# Mutating a nanobody against an HTH-like domain-containing protein

The target, an HTH-like domain-containing protein from Neomegalonema perideroedes: MDMDTIFRSIKRAIDAAPRNDYTAELHLQVIKYSDQFEAITAKDFCAGVDLAPSYGTEFAKMRKIAVRLRNAGLDPERI

The starting nanobody binder, numbered sequentially along the chain: QVQLVESGGGSVQAGGSLRLSCAASGNTSSIARMGWFRQGPGKEREGVASIFISSGITYYTDSVKGRFTISQDNAKNTIYLQMNSLKPEDTAMYFCAGNVLRRSYSSGSSWRWYWGRGTQVTVSS

Structure prediction before any mutation:
Amino acid sequence: MDMDTIFRSIKRAIDAAPRNDYTAELHLQVIKYSDQFEAITAKDFCAGVDLAPSYGTEFAKMRKIAVRLRNAGLDPERI
Amino acid sequence: QVQLVESGGGSVQAGGSLRLSCAASGNTSSIARMGWFRQGPGKEREGVASIFISSGITYYTDSVKGRFTISQDNAKNTIYLQMNSLKPEDTAMYFCAGNVLRRSYSSGSSWRWYWGRGTQVTVSS
Repeated sequence: MDMDTIFRSIKRAIDAAPRNDYTAELHLQVIKYSDQFEAITAKDFCAGVDLAPSYGTEFAKMRKIAVRLRNAGLDPERI
Repeated sequence: QVQLVESGGGSVQAGGSLRLSCAASGNTSSIARMGWFRQGPGKEREGVASIFISSGITYYTDSVKGRFTISQDNAKNTIYLQMNSLKPEDTAMYFCAGNVLRRSYSSGSSWRWYWGRGTQVTVSS
């Protein structure tokens, strides 16, 4: 499934990040794939990526920010 | 903590239909996602369809899109897989799976997949 491929990619990226960059990488990954996440809940995101539910707040914040960044010309492929 | 019981498997001719059911029991409020996986003879287990319980959002593998439909009845803690236009290549053991949040006092929370015992679907040409 395309969504499960995205979830696995996100998990791989944040697990590969240095410990001090874990949250930063999570933020970047949510922004990168934000157009795929308009319909899912924060709980669904955490379950899909295999993250503690407390990261749902970070998902919601970054999904909101991503809209402004895309409108400003962010190229998600360069993340 | 969570039990999953499948039913509805059987034999059918190509072009036919079957409806699978999976009833969840136990700590069902901790289930975020349920779905169907299948394993054919000599093949690896593959995902077929899934549904996020709270949002109702569904996903399908490409080979079943347009033919299979996953649905839920939350009052019964049950999901269904309606399988139409069945083909011999759909022959497999079908497993219900649930993605469950588990808390551990030693490692915090983690998501785990719980599996049913499976139900056989056989499609003859």

All structures and binding effects here are inferred by computation, not observed in experiments.

## Step 1: N99Y

Binder N99, in CDR3, only grazes target A47. Is binding lower or higher after N99Y?

Prediction: Neither; essentially the same. Y99 packs on A47 and hydrogen-bonds to target D50, and contacts form with target K43 and G48. Binder W111, however, loses its hydrogen bond to the target's C46 backbone, possibly offsetting the gains. The starting design remains the template, the best design so far.

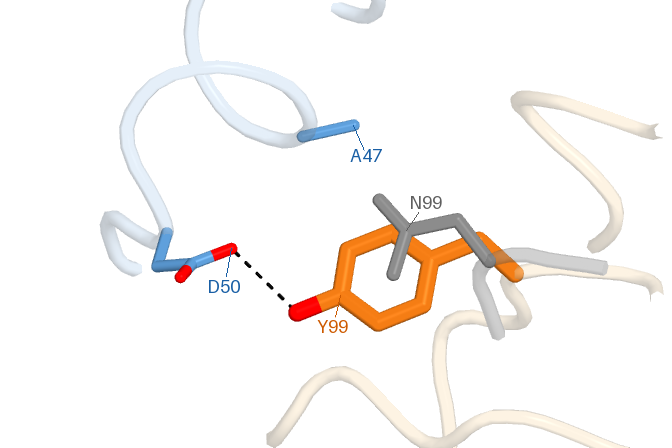
N99Y beside target A47 and D50, with the old side chain gray, the new one orange and target residues blue. Only one of the repeated predictions is pictured each time, with dashes for its possible hydrogen bonds; the description keeps to bonds found in a majority of the models.

## Step 2: W111Y

Binder W111, in CDR3, packs against target K43, C46, A47 and D50 and hydrogen-bonds to the backbones of C46 and L51. Does W111Y raise, lower or preserve binding?

Prediction: Lowers it sharply. No reliable bound arrangement emerges, and the mutation is dropped. In this setting, tyrosine probably cannot replace tryptophan's broad ring and its hydrogen bonding.

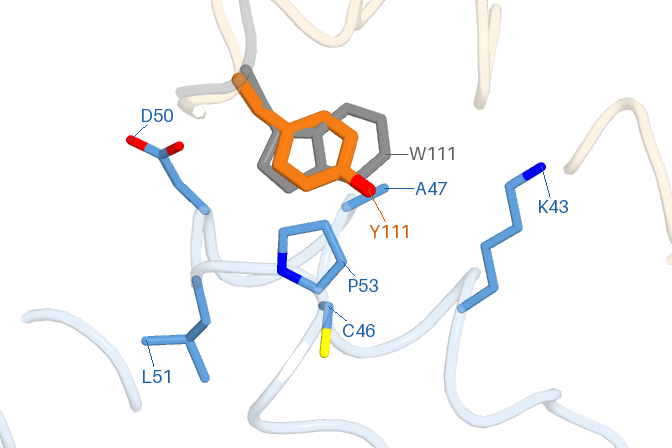
W111Y with target K43, C46, A47, D50, L51 and P53.

## Step 3: L101R

Binder L101, in CDR3, rests on target P53. Is the interaction likely to be reinforced by L101R?

Prediction: No, likely severely undermined. The complex cannot be modelled with confidence, so leucine stays. A long, positively charged side chain may be a poor partner for proline's nonpolar ring.

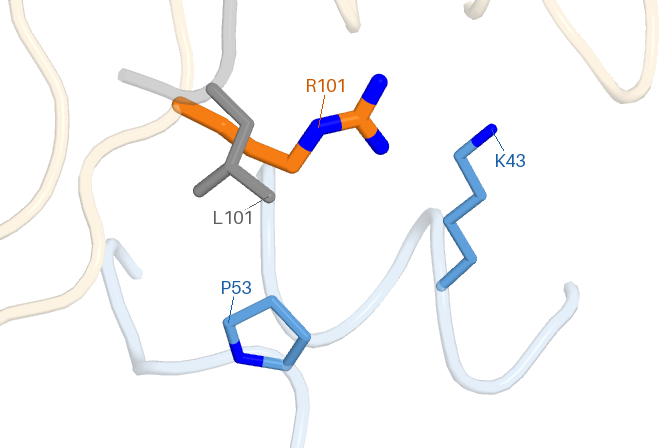
L101R with target K43 and P53.

## Step 4: F52W

Binder F52, in CDR2, lies against target F7 and D44. Up, down or flat: binding after F52W?

Prediction: Up. W52 keeps those contacts and reaches target A47 and G48, whose small size probably leaves room for a larger ring on the helix surface. The backbones of binder S29 and I31 also hydrogen-bond to target K43, and binder S54 meets target T41. F52W enters the template.

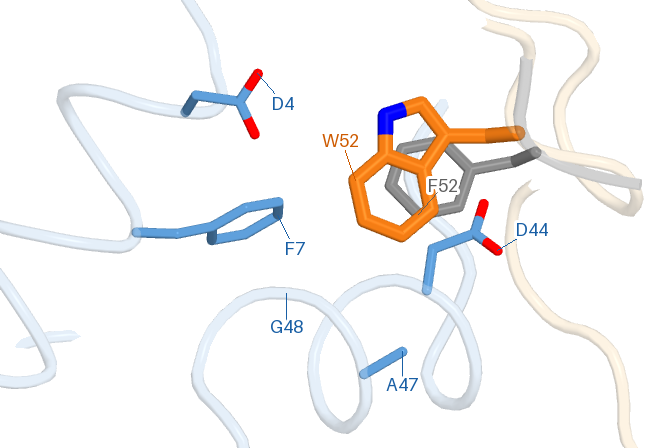
F52W with target D4, F7, D44, A47 and G48.

## Step 5: W111Y

With W52 in place, binder W111 packs on target C46, A47 and D50 and hydrogen-bonds to the L51 backbone. Would W111Y compromise the binder's hold?

Prediction: Yes, likely severely. Again no credible complex emerges, suggesting that the gain in CDR2 cannot cover the loss of this CDR3 anchor. The template stands.

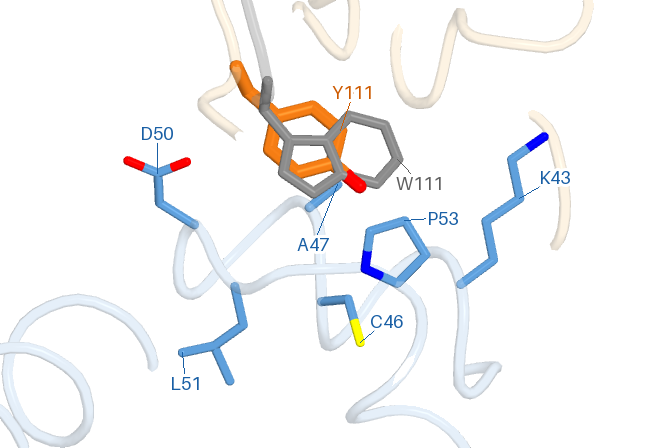
W111Y with target K43, C46, A47, D50, L51 and P53.

## Step 6: S54D and S109N

Binder S54, in CDR2, packs on target T41, while binder S109, in CDR3, brushes target P53. Are S54D and S109N together harmful or helpful?

Prediction: Neither; roughly neutral. D54 forms a salt bridge with target K43 but sits near the negative target D44, so attraction and repulsion may cancel. N109 still only brushes P53. Neither mutation is kept.

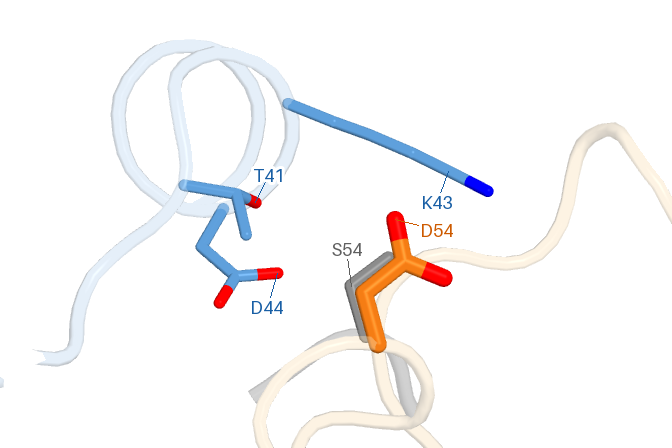
S54D with target T41, K43 and D44.

## Step 7: A32F and W111R

Binder A32, in CDR1, touches target K43, and binder W111 covers target C46, A47 and D50. Is binding lower or higher after A32F with W111R?

Prediction: Lower. The binder shifts, with F32 on target A47 and R111 hydrogen-bonding to the target's G48 backbone. Binder S54 gains contacts, but binder S29 and I31 lose their bonds to K43, and binder L101 leaves target P53. Lost ring packing at 111 is a plausible cause, though F32 could also be responsible. Both are dropped.

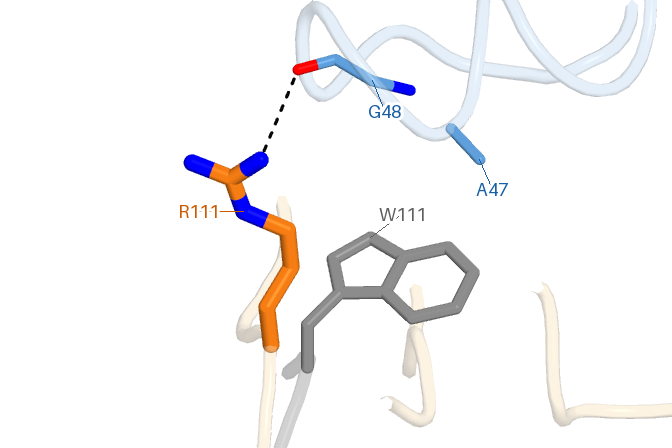
W111R with target A47 and G48, the old binder overlaid on the new pose.

## Step 8: S55Y

Binder S55, in CDR2, hydrogen-bonds to target D44. Does S55Y raise, lower or preserve binding?

Prediction: Lowers it greatly. No dependable binding geometry is found, and serine stays. Tyrosine also has a hydroxyl, but its ring probably carries that group too far out and crowds the site.

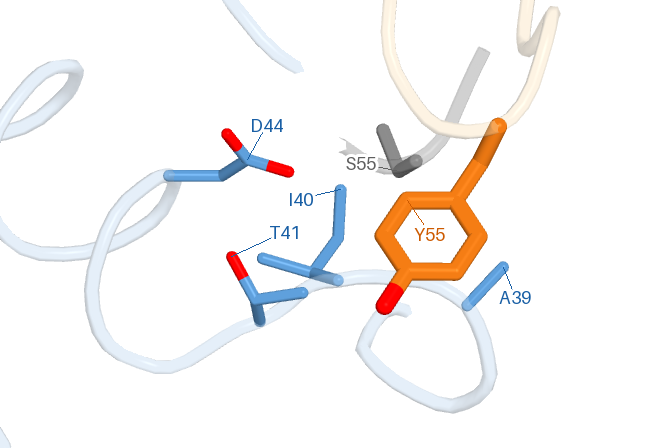
S55Y with target A39, I40, T41 and D44.

## Step 9: S54D and I57L

In CDR2, binder S54 touches target T41, and binder I57 packs on the target's loop residues A39 and I40. Are S54D and I57L likely to reinforce the interaction?

Prediction: No, it is likely left as is. D54 again lies near both K43 and D44 of the target. L57 loses A39 but keeps I40, which may be enough nonpolar contact. The template is unchanged.

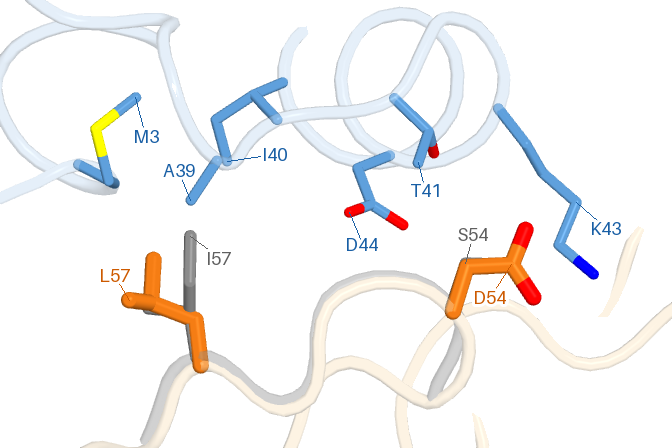
S54D and I57L with target M3, A39, I40, T41, K43 and D44.

## Step 10: S30W and L101N

Binder S30, in CDR1, scarcely reaches target K43, and binder L101 sits on target P53. Up, down or flat: binding after S30W with L101N?

Prediction: Flat. W30 and N101 both pack on P53. Binder S109 gains a hydrogen bond to target D50, while binder W52 loses target G48. Compact, uncharged asparagine may fit where arginine does not, or W30 may compensate for it. Neither is carried forward.

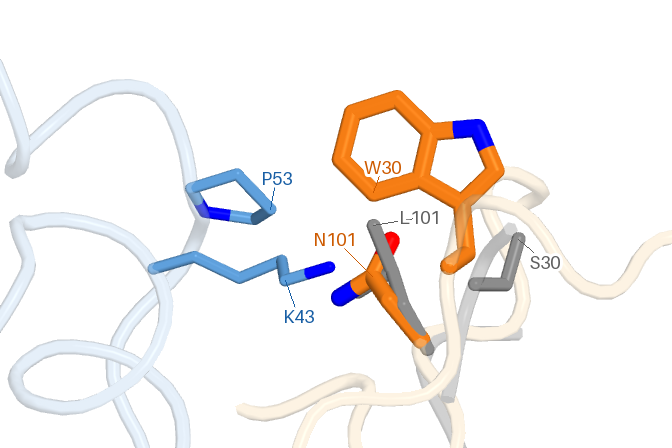
S30W and L101N with target K43 and P53.

## Step 11: N99L

Binder N99 has only a glancing contact with target A47. Would N99L compromise the hold?

Prediction: Unlikely; the hold would probably tighten. L99 packs on A47, and binder S54 trades packing on target T41 for hydrogen bonds to T41 and D44. Tyrosine also reaches A47 in step 1, on an earlier template and without benefit, so a moderately sized nonpolar side chain may suit this methyl group best. N99L joins the template.

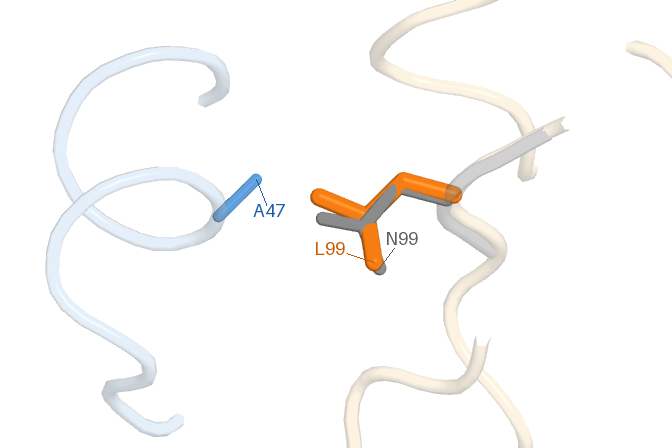
N99L with target A47.

## Step 12: S110V and W111Y

Binder S110, in CDR3, has no lasting target contact. Binder W111 packs on target C46, A47 and D50 and bonds to the L51 backbone. Are S110V and W111Y together harmful or helpful?

Prediction: Helpful. V110 packs along the target loop at D50, L51 and A52, Y111 covers C46 and A47, and both hydrogen-bond to D50 through their backbones. Binder Y105 reaches target A52. Binder S54 gains packing on target T41 and K43 but loses its D44 bond, and binder I31 loses its K43 bond.

Valine may supply the grip on the loop that tyrosine alone lacks. Yet S110V is not tried alone, and L99 is also new since step 5, so the credit cannot be divided. Both mutations enter the template.

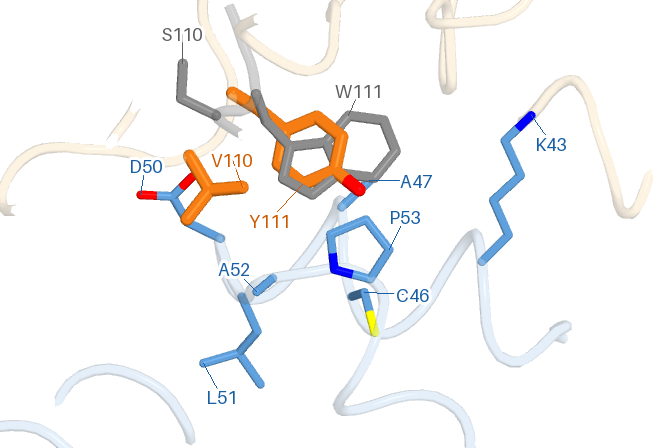
S110V and W111Y with target K43, C46, A47, D50, L51, A52 and P53.

## Step 13: I53L

Binder I53, in CDR2, makes no persistent contact with the target. Is binding lower or higher after I53L?

Prediction: Neither; essentially the same. L53 only skims target D44, probably too lightly to matter. Binder S54 and S55 gain hydrogen bonds to target D44 and T41 respectively, while S54 leaves target K43. Isoleucine stays.

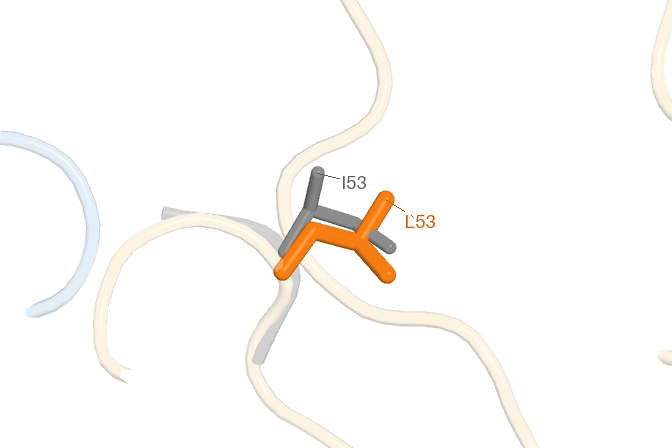
I53L, with no target residue near enough to draw.

## Step 14: S54D

Binder S54 now hydrogen-bonds to target T41 and packs on T41 and K43. Does S54D alone raise, lower or preserve binding?

Prediction: Preserves it. D54 keeps these contacts and adds a backbone hydrogen bond to target D44, and binder S55 engages target I40 and T41. The like charge of D44, and binder Y111 leaving target C46, may offset those gains. Serine stays.

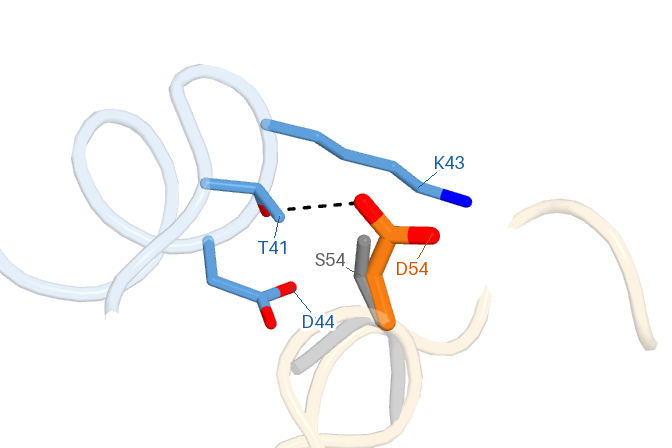
S54D with target T41, K43 and D44.

## Step 15: S54D and S109N

Binder S54 lies against target T41 and K43, and binder S109 now lightly touches target D50. Are S54D and S109N likely to reinforce the interaction?

Prediction: No, it is likely left as is. The changes of step 14 recur, and N109 packs on D50. Since S54D alone is also neutral, that extra contact appears to add little. The template stands.

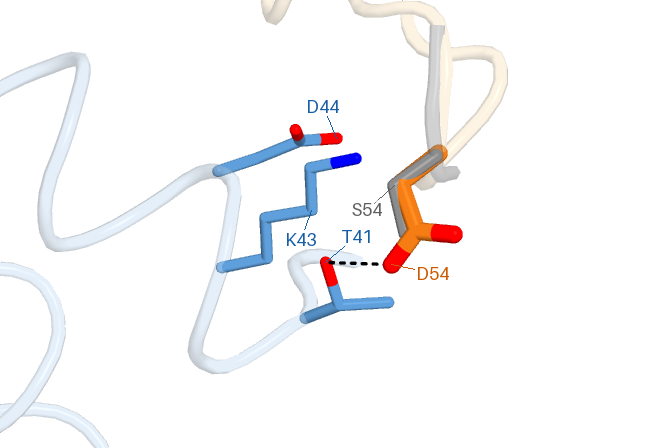
S54D with target T41, K43 and D44.

## Step 16: I31V

Binder I31, in CDR1, is at the edge of contact with target K43. Up, down or flat: binding after I31V?

Prediction: Flat. The shorter V31 has no consistent target contact, suggesting that isoleucine's contributes little. The mutation is not kept.

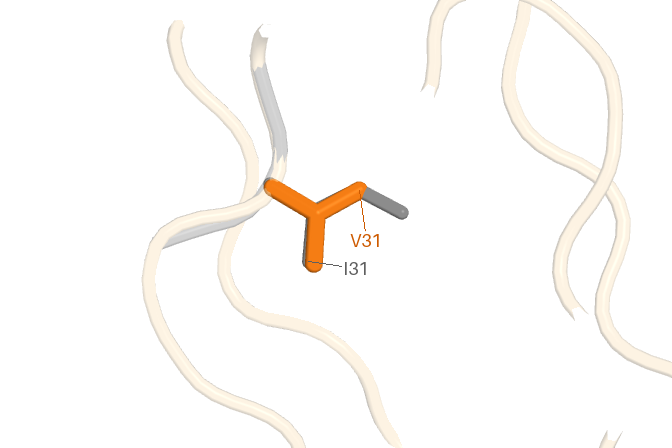
I31V, with no target residue near enough to draw.

## The resulting design

The best design comes from step 12 and carries F52W, N99L, S110V and W111Y. Its interface is modelled with confidence, and its predicted binding is far better than the starting design's.

Its sequence: QVQLVESGGGSVQAGGSLRLSCAASGNTSSIARMGWFRQGPGKEREGVASIWISSGITYYTDSVKGRFTISQDNAKNTIYLQMNSLKPEDTAMYFCAGLVLRRSYSSGSVYRWYWGRGTQVTVSS

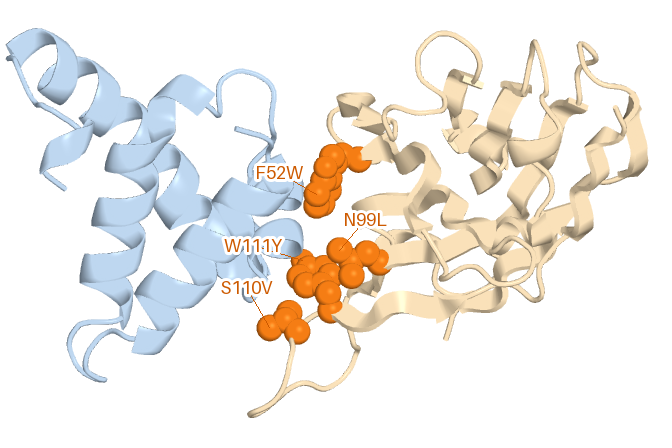
The final complex, target pale blue and binder pale orange, with side chains that differ from the start as orange spheres.

## What this target wants from a binder

The predictions favor nonpolar cover for the target helix around A47: a large aromatic at binder 52, spanning target F7, D44, A47 and G48, and leucine at binder 99. They also favor an aromatic at binder 111 with a grip on the target's D50–A52 loop. Tryptophan serves alone, whereas tyrosine succeeds only in the design that also has V110 and L99.

Near target T41 and D44, the models favor keeping small hydrogen-bonding serines at binder 54 and 55. Binder I57 covers target A39 and I40, and binder L101 covers target P53. Binder R33 forms a salt bridge with target D4, though its importance is untested.

The predictions argue against a bulky ring at binder 55, arginine at 101, and A32F combined with W111R. Aspartate at 54 brings no predicted gain, probably because the target's positive K43 sits beside its negative D44.